The target is acylphosphatase from Chalcidoidea: MASDDPLAHEPLVSVEFEVYGKVQGCSFTKYVRELCQRLGIVGWVKNSKTGTIVGKMQGPQALIDQMAQWLSTVGSPESEIHHCEFKDLCTVTKPGYKGFAVRF

The starting design is a 73-residue minibinder: SEEEEEEEEVEREFEYAIRRIKSPRRRRKYMKLLEFLVRLIREAAGRGDRREVRKLLEFLRLMLQLARRAARQ

Computed backbone of the complex, before any changes:
Amino acid sequence: MASDDPLAHEPLVSVEFEVYGKVQGCSFTKYVRELCQRLGIVGWVKNSKTGTIVGKMQGPQALIDQMAQWLSTVGSPESEIHHCEFKDLCTVTKPGYKGFAVRF
Amino acid sequence: SEEEEEEEEVEREFEYAIRRIKSPRRRRKYMKLLEFLVRLIREAAGRGDRREVRKLLEFLRLMLQLARRAARQ
């Protein structure tokens, strides 16, 4: 059984997400970018052509978990969340993005 | 602390703005945003992480602005 980590450090988490519901046309991507930028989460978000919000976020696990919970249960002020999918969840050693941006 | 007093003041302002929102669904969503941010701020303050608290306070103020705009609709 593994012992305590002698050099404890917080892993960086990377995850892709897709938010289903009434989520386009209400500044969802701008709200996500704002929150992630303030928390120090990097990645990107965009409106998909199928009517969902899609993106990728990387940061400390605790902040990624909080973001994931917010995306799946609350969302932006005018949104109505029906379903949220996450994929390619993994840990990374370094951020893959310089900041957090909205893509088109 | 000064940060704790600021958080409490912003929280009161946010709650006041939410009460003016006519839609119960919209009020509930804004209340969840407020509660989430307050919990995050309190956790950061408990660890003494002032930079994280400051960033979260800025976010809370931004959300208050959104709530106030929604309350005027």
């Amino acid at each position: 059984m593994a012992s305590d980590d002698p050099l404890a450090h917080e892993p960086l988490v990377s995850v892709e997400f897709e938010v289903y519901g009434k989520v386009q046309g209400c500044s969802f991507t701008k709200y996500v970018r704002e929150l992630c930028q303030r928390l120090g989460i990097v990645g990107w978000v965009k409106n998909s052509k199928t009517g969902t919000i899609v993106g990728k976020m990387q940061g400390p696990q605790a902040l990624i978990d909080q973001m994931a919970q917010w995306l799946s249960t609350v969302g932006s002020p005018e949104s109505e969340i029906h379903h949220c999918e996450f994929k390619d969840l993994c840990t990374v050693t370094k951020p893959g993005y310089k900041g957090f941006a909205v893509r088109f | 602390s000064e940060e704790e007093e600021e958080e409490e003041e912003v929280e009161r302002e946010f709650e006041y703005a939410i009460r003016r929102i006519k839609s119960p669904r919209r009020r509930r969503k804004y209340m969840k945003l407020l509660e989430f941010l307050v919990r995050l701020i309190r956790e950061a303050a408990g660890r003494g992480d002032r930079r994280e608290v400051r960033k979260l306070l800025e976010f809370l103020r931004l959300m208050l602005q959104l709530a106030r705009r929604a309350a005027r609709q």

The site is largely helical. The binder's second and third helices lie against the target's Tyr31, Leu35, Arg38, Leu39, Gln66, Trp70 and Val74, and reach a loop carrying Pro77 and Ser79. Every structure and outcome here is computed, and none is measured. Each mutant changes one binder residue in the parent sequence, the best design so far.

## Mutant 1: E52Q

The binder's Glu52, in helix 3, only grazes the target's Leu63. The predicted call on E52Q is worse binding. The mutant has no reliable pose, so contacts cannot explain the loss, and the parent stays.

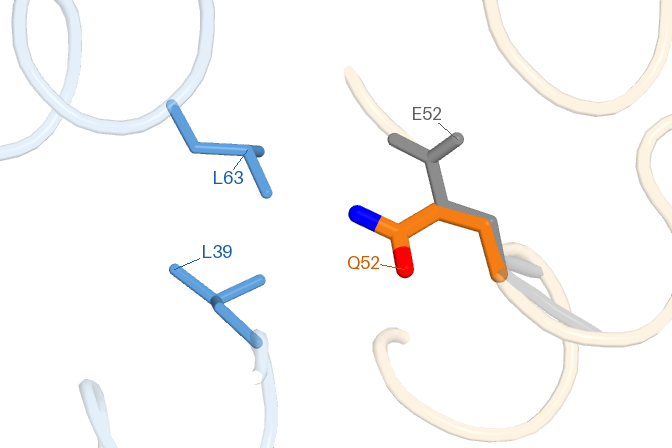
E52Q overlaid on the parent's pose near Leu39 and Leu63, with the old side chain gray, the new one orange and target residues blue. In every panel, a dashed line is a polar contact in that particular model; the text follows the consensus of the predictions, so the two can differ.

## Mutant 2: F59M

Phe59, in helix 3, rests on the target's Leu35. Against the parent sequence, F59M is a predicted tie. Methionine touches Leu35 and Glu34, while the target's Leu39 trades the binder's Leu56 for Leu40. A flexible hydrophobic chain seems an adequate substitute, but it is not kept.

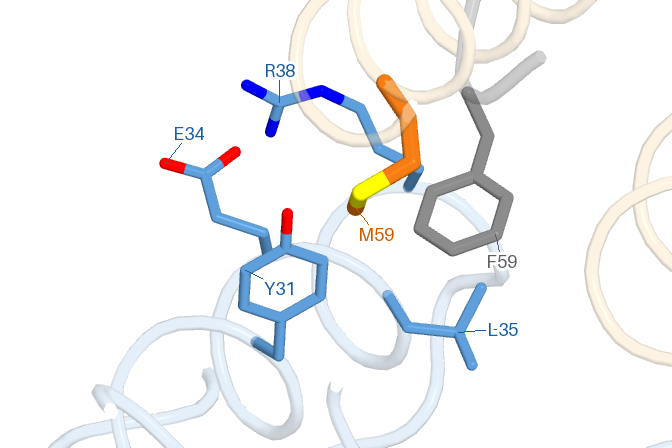
F59M with the target's Tyr31, Glu34, Leu35 and Arg38.

## Mutant 3: L66E

Leu66, in helix 3, lies against the target's Tyr31 and Pro77. The prediction for L66E is a large gain in affinity.

Glutamate hardly reaches Tyr31, but the pose shifts. The binder's Lys29 meets Pro77, Lys32 hydrogen-bonds to the Thr73 backbone and Phe36 meets Leu35, while Leu33 leaves Val74. The benefit may come from this reseating, since glutamate has no strong partner of its own. L66E joins the parent sequence.

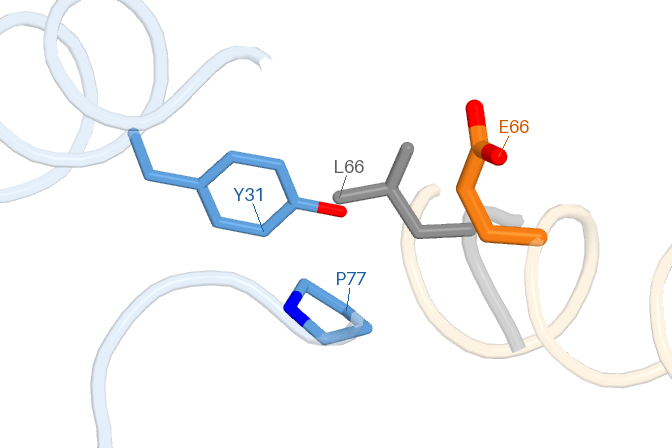
L66E with the target's Tyr31 and Pro77.

## Mutant 4: L37W

Leu37, in helix 2, brushes the target's Leu35. For L37W, predicted binding is much lower. Tryptophan sits against Leu35, and the binder's Leu33 gains contacts, but its Arg39 loses a hydrogen bond to Gln69, and Leu40 and Glu43 lose Gln66. The large ring probably displaces helix 2, and the change is dropped.

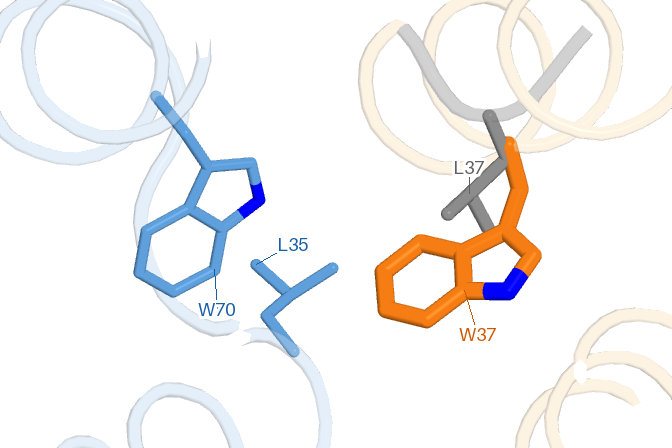
L37W with the target's Leu35 and Trp70.

## Mutant 5: F36L

Phe36, in helix 2, nestles against the target's Leu35, Gln66 and Trp70. With F36L, the binder is predicted to underperform the parent sequence badly. No dependable pose emerges. Leucine may be too small to bridge these residues, so phenylalanine stays.

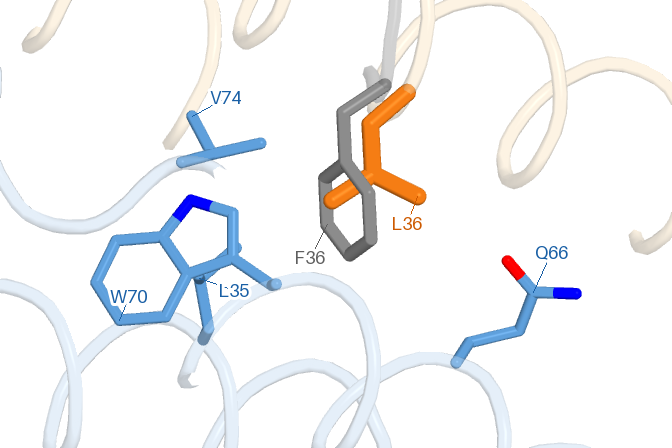
F36L with the target's Leu35, Gln66, Trp70 and Val74.

## Mutant 6: K55W

Lys55, in helix 3, lies along the target's Arg38 and hydrogen-bonds to it through its own backbone. Introducing K55W sharply lowers predicted affinity. Tryptophan still touches Arg38, but the hydrogen bond is gone, perhaps because the rigid ring disturbs the close approach. Lysine stays.

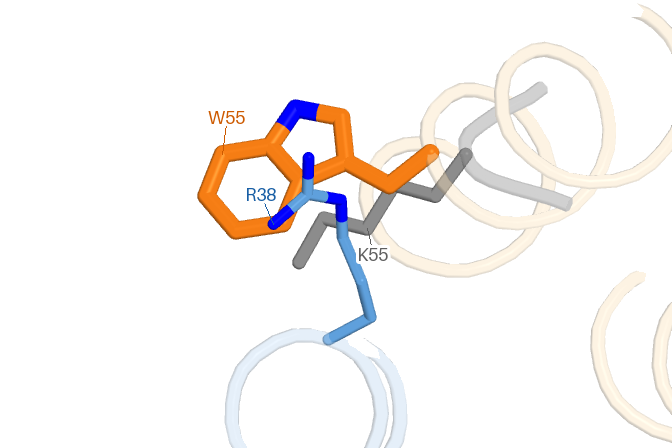
K55W with the target's Arg38.

## Mutant 7: E52Q

In the parent carrying L66E, Glu52 makes only glancing contact with the target's Arg38, Leu39 and Leu63. The predicted call on E52Q this time is better binding.

Glutamine settles against Leu39 and hydrogen-bonds to its backbone. An amide can donate a hydrogen to a backbone carbonyl, which a carboxylate cannot. Since the same change hurt earlier, its benefit probably depends on the pose that comes with L66E. It is carried forward.

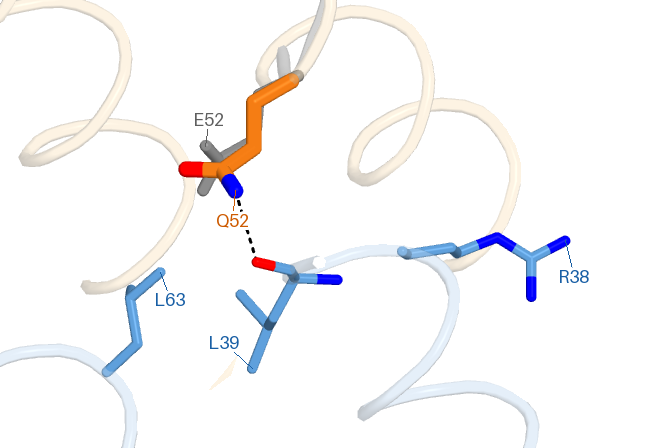
E52Q with the target's Arg38, Leu39 and Leu63.

## Mutant 8: F59W

Phe59 now contacts the target's Tyr31, Glu34, Leu35 and Arg38. Between F59W and the parent sequence, the predicted advantage goes to the parent. Tryptophan keeps those partners and hydrogen-bonds to Glu34. Elsewhere, the binder's Leu33 and Phe36 gain Val74, while Arg25 releases the Ser79 backbone. These contacts do not clearly explain the loss, though the ring may be too bulky. Phenylalanine stays.

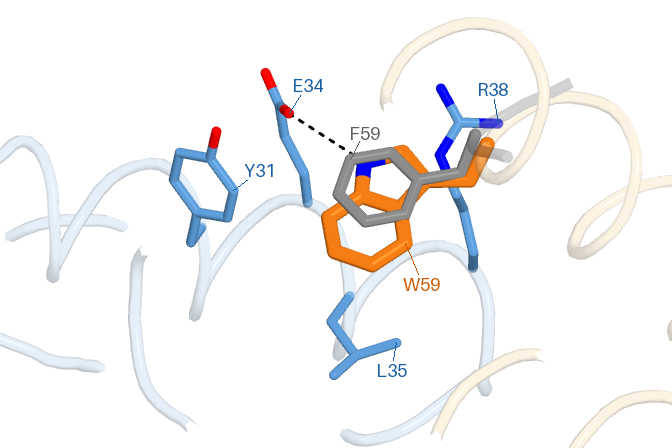
F59W with the target's Tyr31, Glu34, Leu35 and Arg38.

## Mutant 9: R26S

Arg26, in helix 2, forms a salt bridge with the target's Glu78. R26S probably makes no real difference to predicted affinity. Serine has no lasting contact, suggesting that this peripheral bridge adds little, as is common for charges exposed to water. The parent stays.

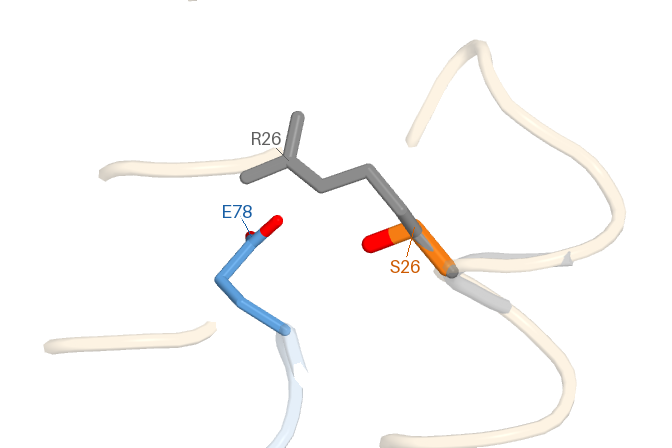
R26S with the target's Glu78.

## Mutant 10: R39H

Arg39, in helix 2, hydrogen-bonds to the target's Gln66 and Gln69. For R39H, modelled binding is steady. Histidine keeps only the Gln66 bond. The binder's Glu43 loses its bond to Gln66, while Gln52 gains one to the Arg38 backbone. This polar network appears adaptable, and the change is not kept.

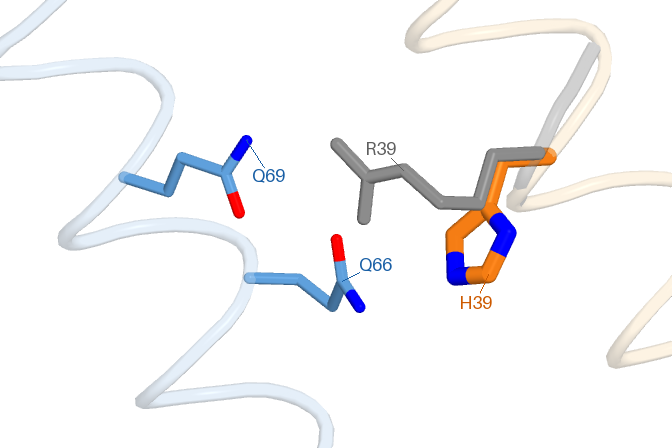
R39H with the target's Gln66 and Gln69.

## Mutant 11: G46A

Gly46, in helix 2, has no stable contact with the target. The G46A mutant is predicted to perform like the parent sequence. Alanine generally suits helices better, but it reaches nothing on the target either, and glycine stays.

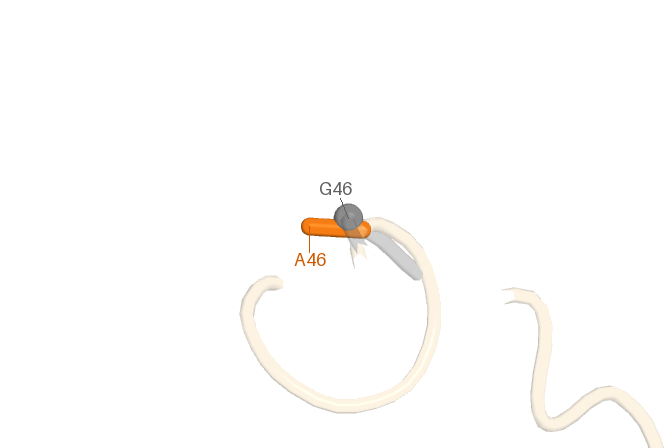
G46A, with no target residue close enough to draw.

## Mutant 12: E3D

Glu3 sits in helix 1, away from the interface. Introducing E3D preserves predicted affinity. Aspartate keeps the charge and also makes no contact, which likely explains the tie. The parent stays.

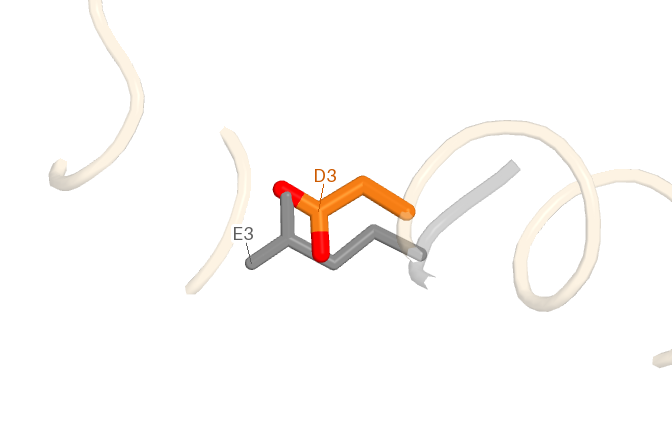
E3D, with no target residue within drawing range.

## Mutant 13: E66K

The binder's Glu66 just skims the target's Tyr31. The predicted call on E66K is far worse binding. Lysine lies against Tyr31, and the binder's Lys29 and Leu33 gain Val74 and Trp70, respectively. However, its Arg25 and Arg39 lose hydrogen bonds to Ser79, Gln66 and Gln69. Reversing the charge may unsettle the pose, so glutamate stays.

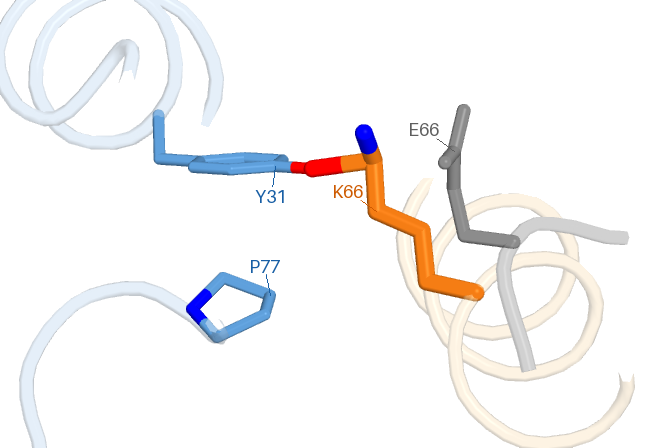
E66K with the target's Tyr31 and Pro77.

## Mutant 14: L62E

Leu62, in helix 3, lightly touches the target's Arg38. Against the parent sequence, L62E is a computed tie. Glutamate forms a salt bridge with Arg38 but also approaches the target's negative Glu34. Attraction and repulsion may cancel, and leucine stays.

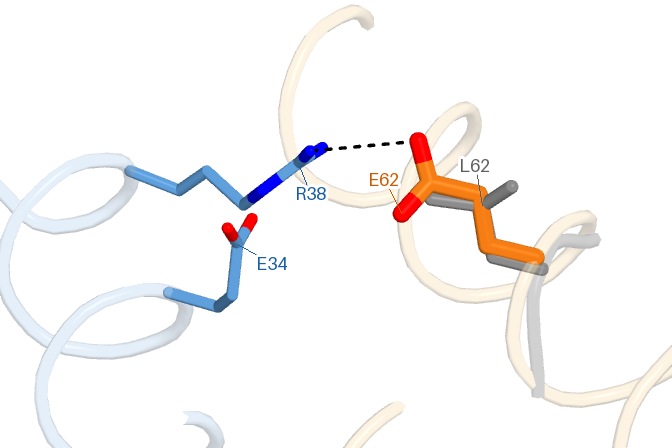
L62E with the target's Glu34 and Arg38.

## Mutant 15: D49N

Asp49, in the loop between helices 2 and 3, has no persistent target contact. The prediction for D49N is a gain in affinity.

Asparagine touches and hydrogen-bonds to the target's Asp5. The binder's Arg47 also forms a salt bridge with Asp5 and rests against it and Pro6. Removing a negative charge probably lets this acidic N-terminal stretch approach. D49N joins the parent sequence.

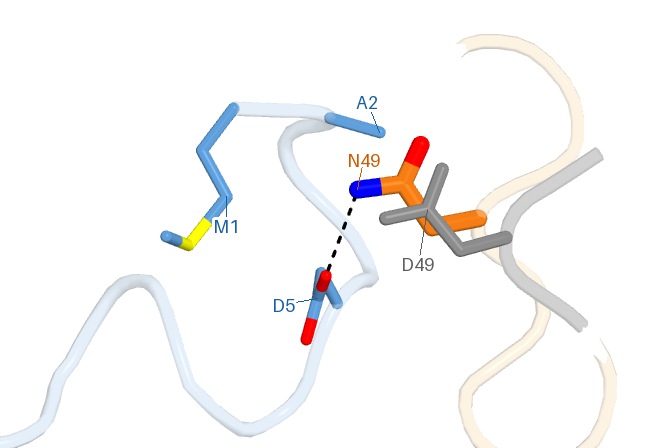
D49N with the target's Met1, Ala2 and Asp5.

## Mutant 16: L62E

With D49N in place, Leu62 still only brushes the target's Arg38. For L62E, predicted binding holds steady. Glutamate again pairs with Arg38 while sitting near Glu34, consistent with the same trade-off. It is not kept.

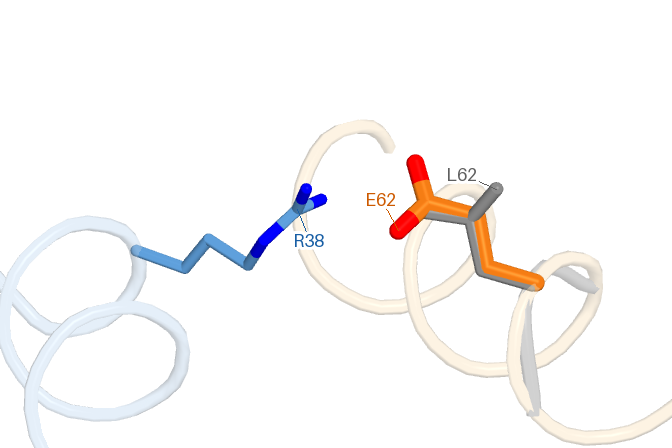
L62E with the target's Arg38.

## Mutant 17: K55L

Lys55 retains its side-chain contact and backbone hydrogen bond with the target's Arg38. The K55L mutant is expected to bind about as well as the parent sequence. Leucine preserves both interactions, unlike tryptophan, so fit seems to matter more than positive charge here. The parent stays.

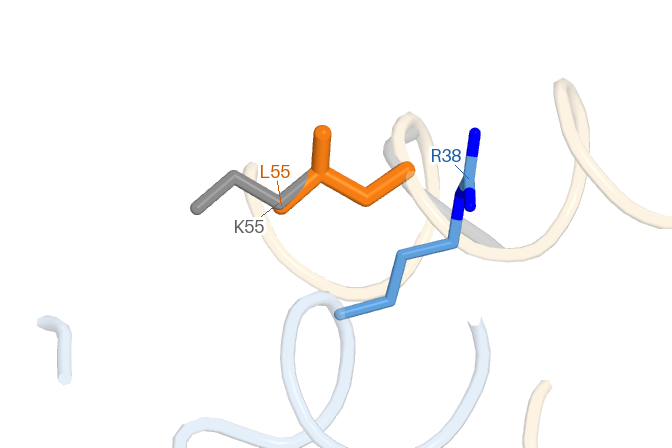
K55L with the target's Arg38.

## Mutant 18: E66N

The binder's Glu66 remains in faint contact with the target's Tyr31. Introducing E66N greatly lowers predicted affinity. Asparagine grazes Tyr31 too, but the binder's Lys32 loses Thr73 and Val74, and Phe36 loses Leu35, undoing contacts that arrived with L66E. Leucine, lysine and asparagine all trail glutamate, suggesting that its negative charge, perhaps with its length, supports the pose. Glutamate stays.

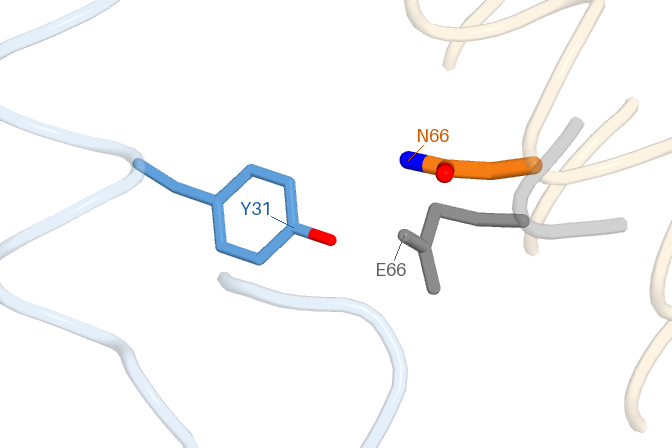
E66N with the target's Tyr31.

## Mutant 19: R25N

Arg25, in helix 2, hydrogen-bonds to the backbone of the target's Ser79. The predicted call on R25N is no real difference. The shorter asparagine holds no contact, so this outlying bond seems dispensable. The parent stays.

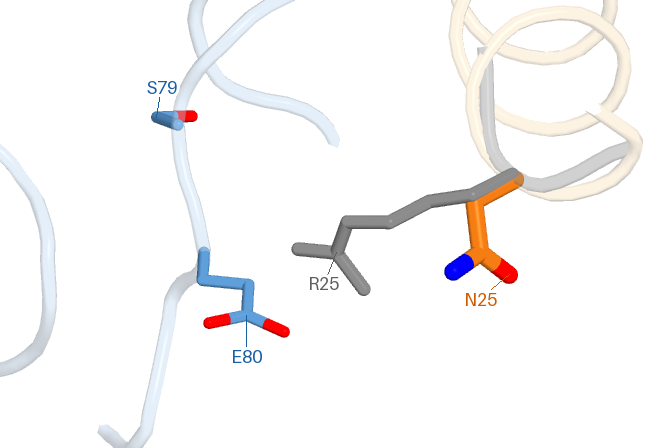
R25N with the target's Ser79 and Glu80.

## What the target favors

The best design carries D49N/E52Q/L66E and is predicted, in a confident pose, to bind far better than the start: SEEEEEEEEVEREFEYAIRRIKSPRRRRKYMKLLEFLVRLIREAAGRGNRRQVRKLLEFLRLMLQEARRAARQ

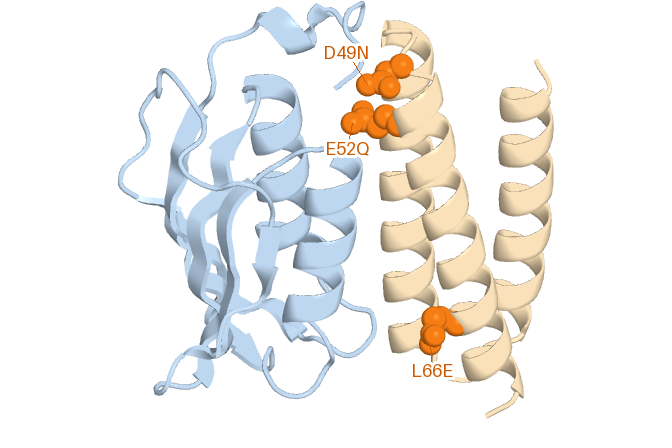
The final complex, with the target pale blue, the binder pale orange and side chains that differ from the start as orange spheres.

The predictions favor a hydrophobic center. The binder's Phe36 covers the target's Leu35, Gln66 and Trp70, and leucine is a poor replacement. Phe59 spans Tyr31, Glu34, Leu35 and Arg38, though methionine served equally in the starting design. The binder's Leu40 and Leu56 flank the target's Leu39.

Around that center, they favor glutamate at binder position 66, apparently for its effect on the pose, in which Lys29 and Lys32 hold the target's backbone between Thr73 and Ser79. With that glutamate present, neutral amides are preferred at 52, facing the target's Arg38 and Leu39 backbone, and at 49, beside its Asp5. Position 55 accepts lysine or leucine.

The predictions argue against tryptophan at binder positions 37, 55 and 59, and against leucine, lysine or asparagine at 66. They show little reward for a salt bridge at 62, where a like charge sits nearby, and little cost in giving up the outlying contacts at 25 or 26.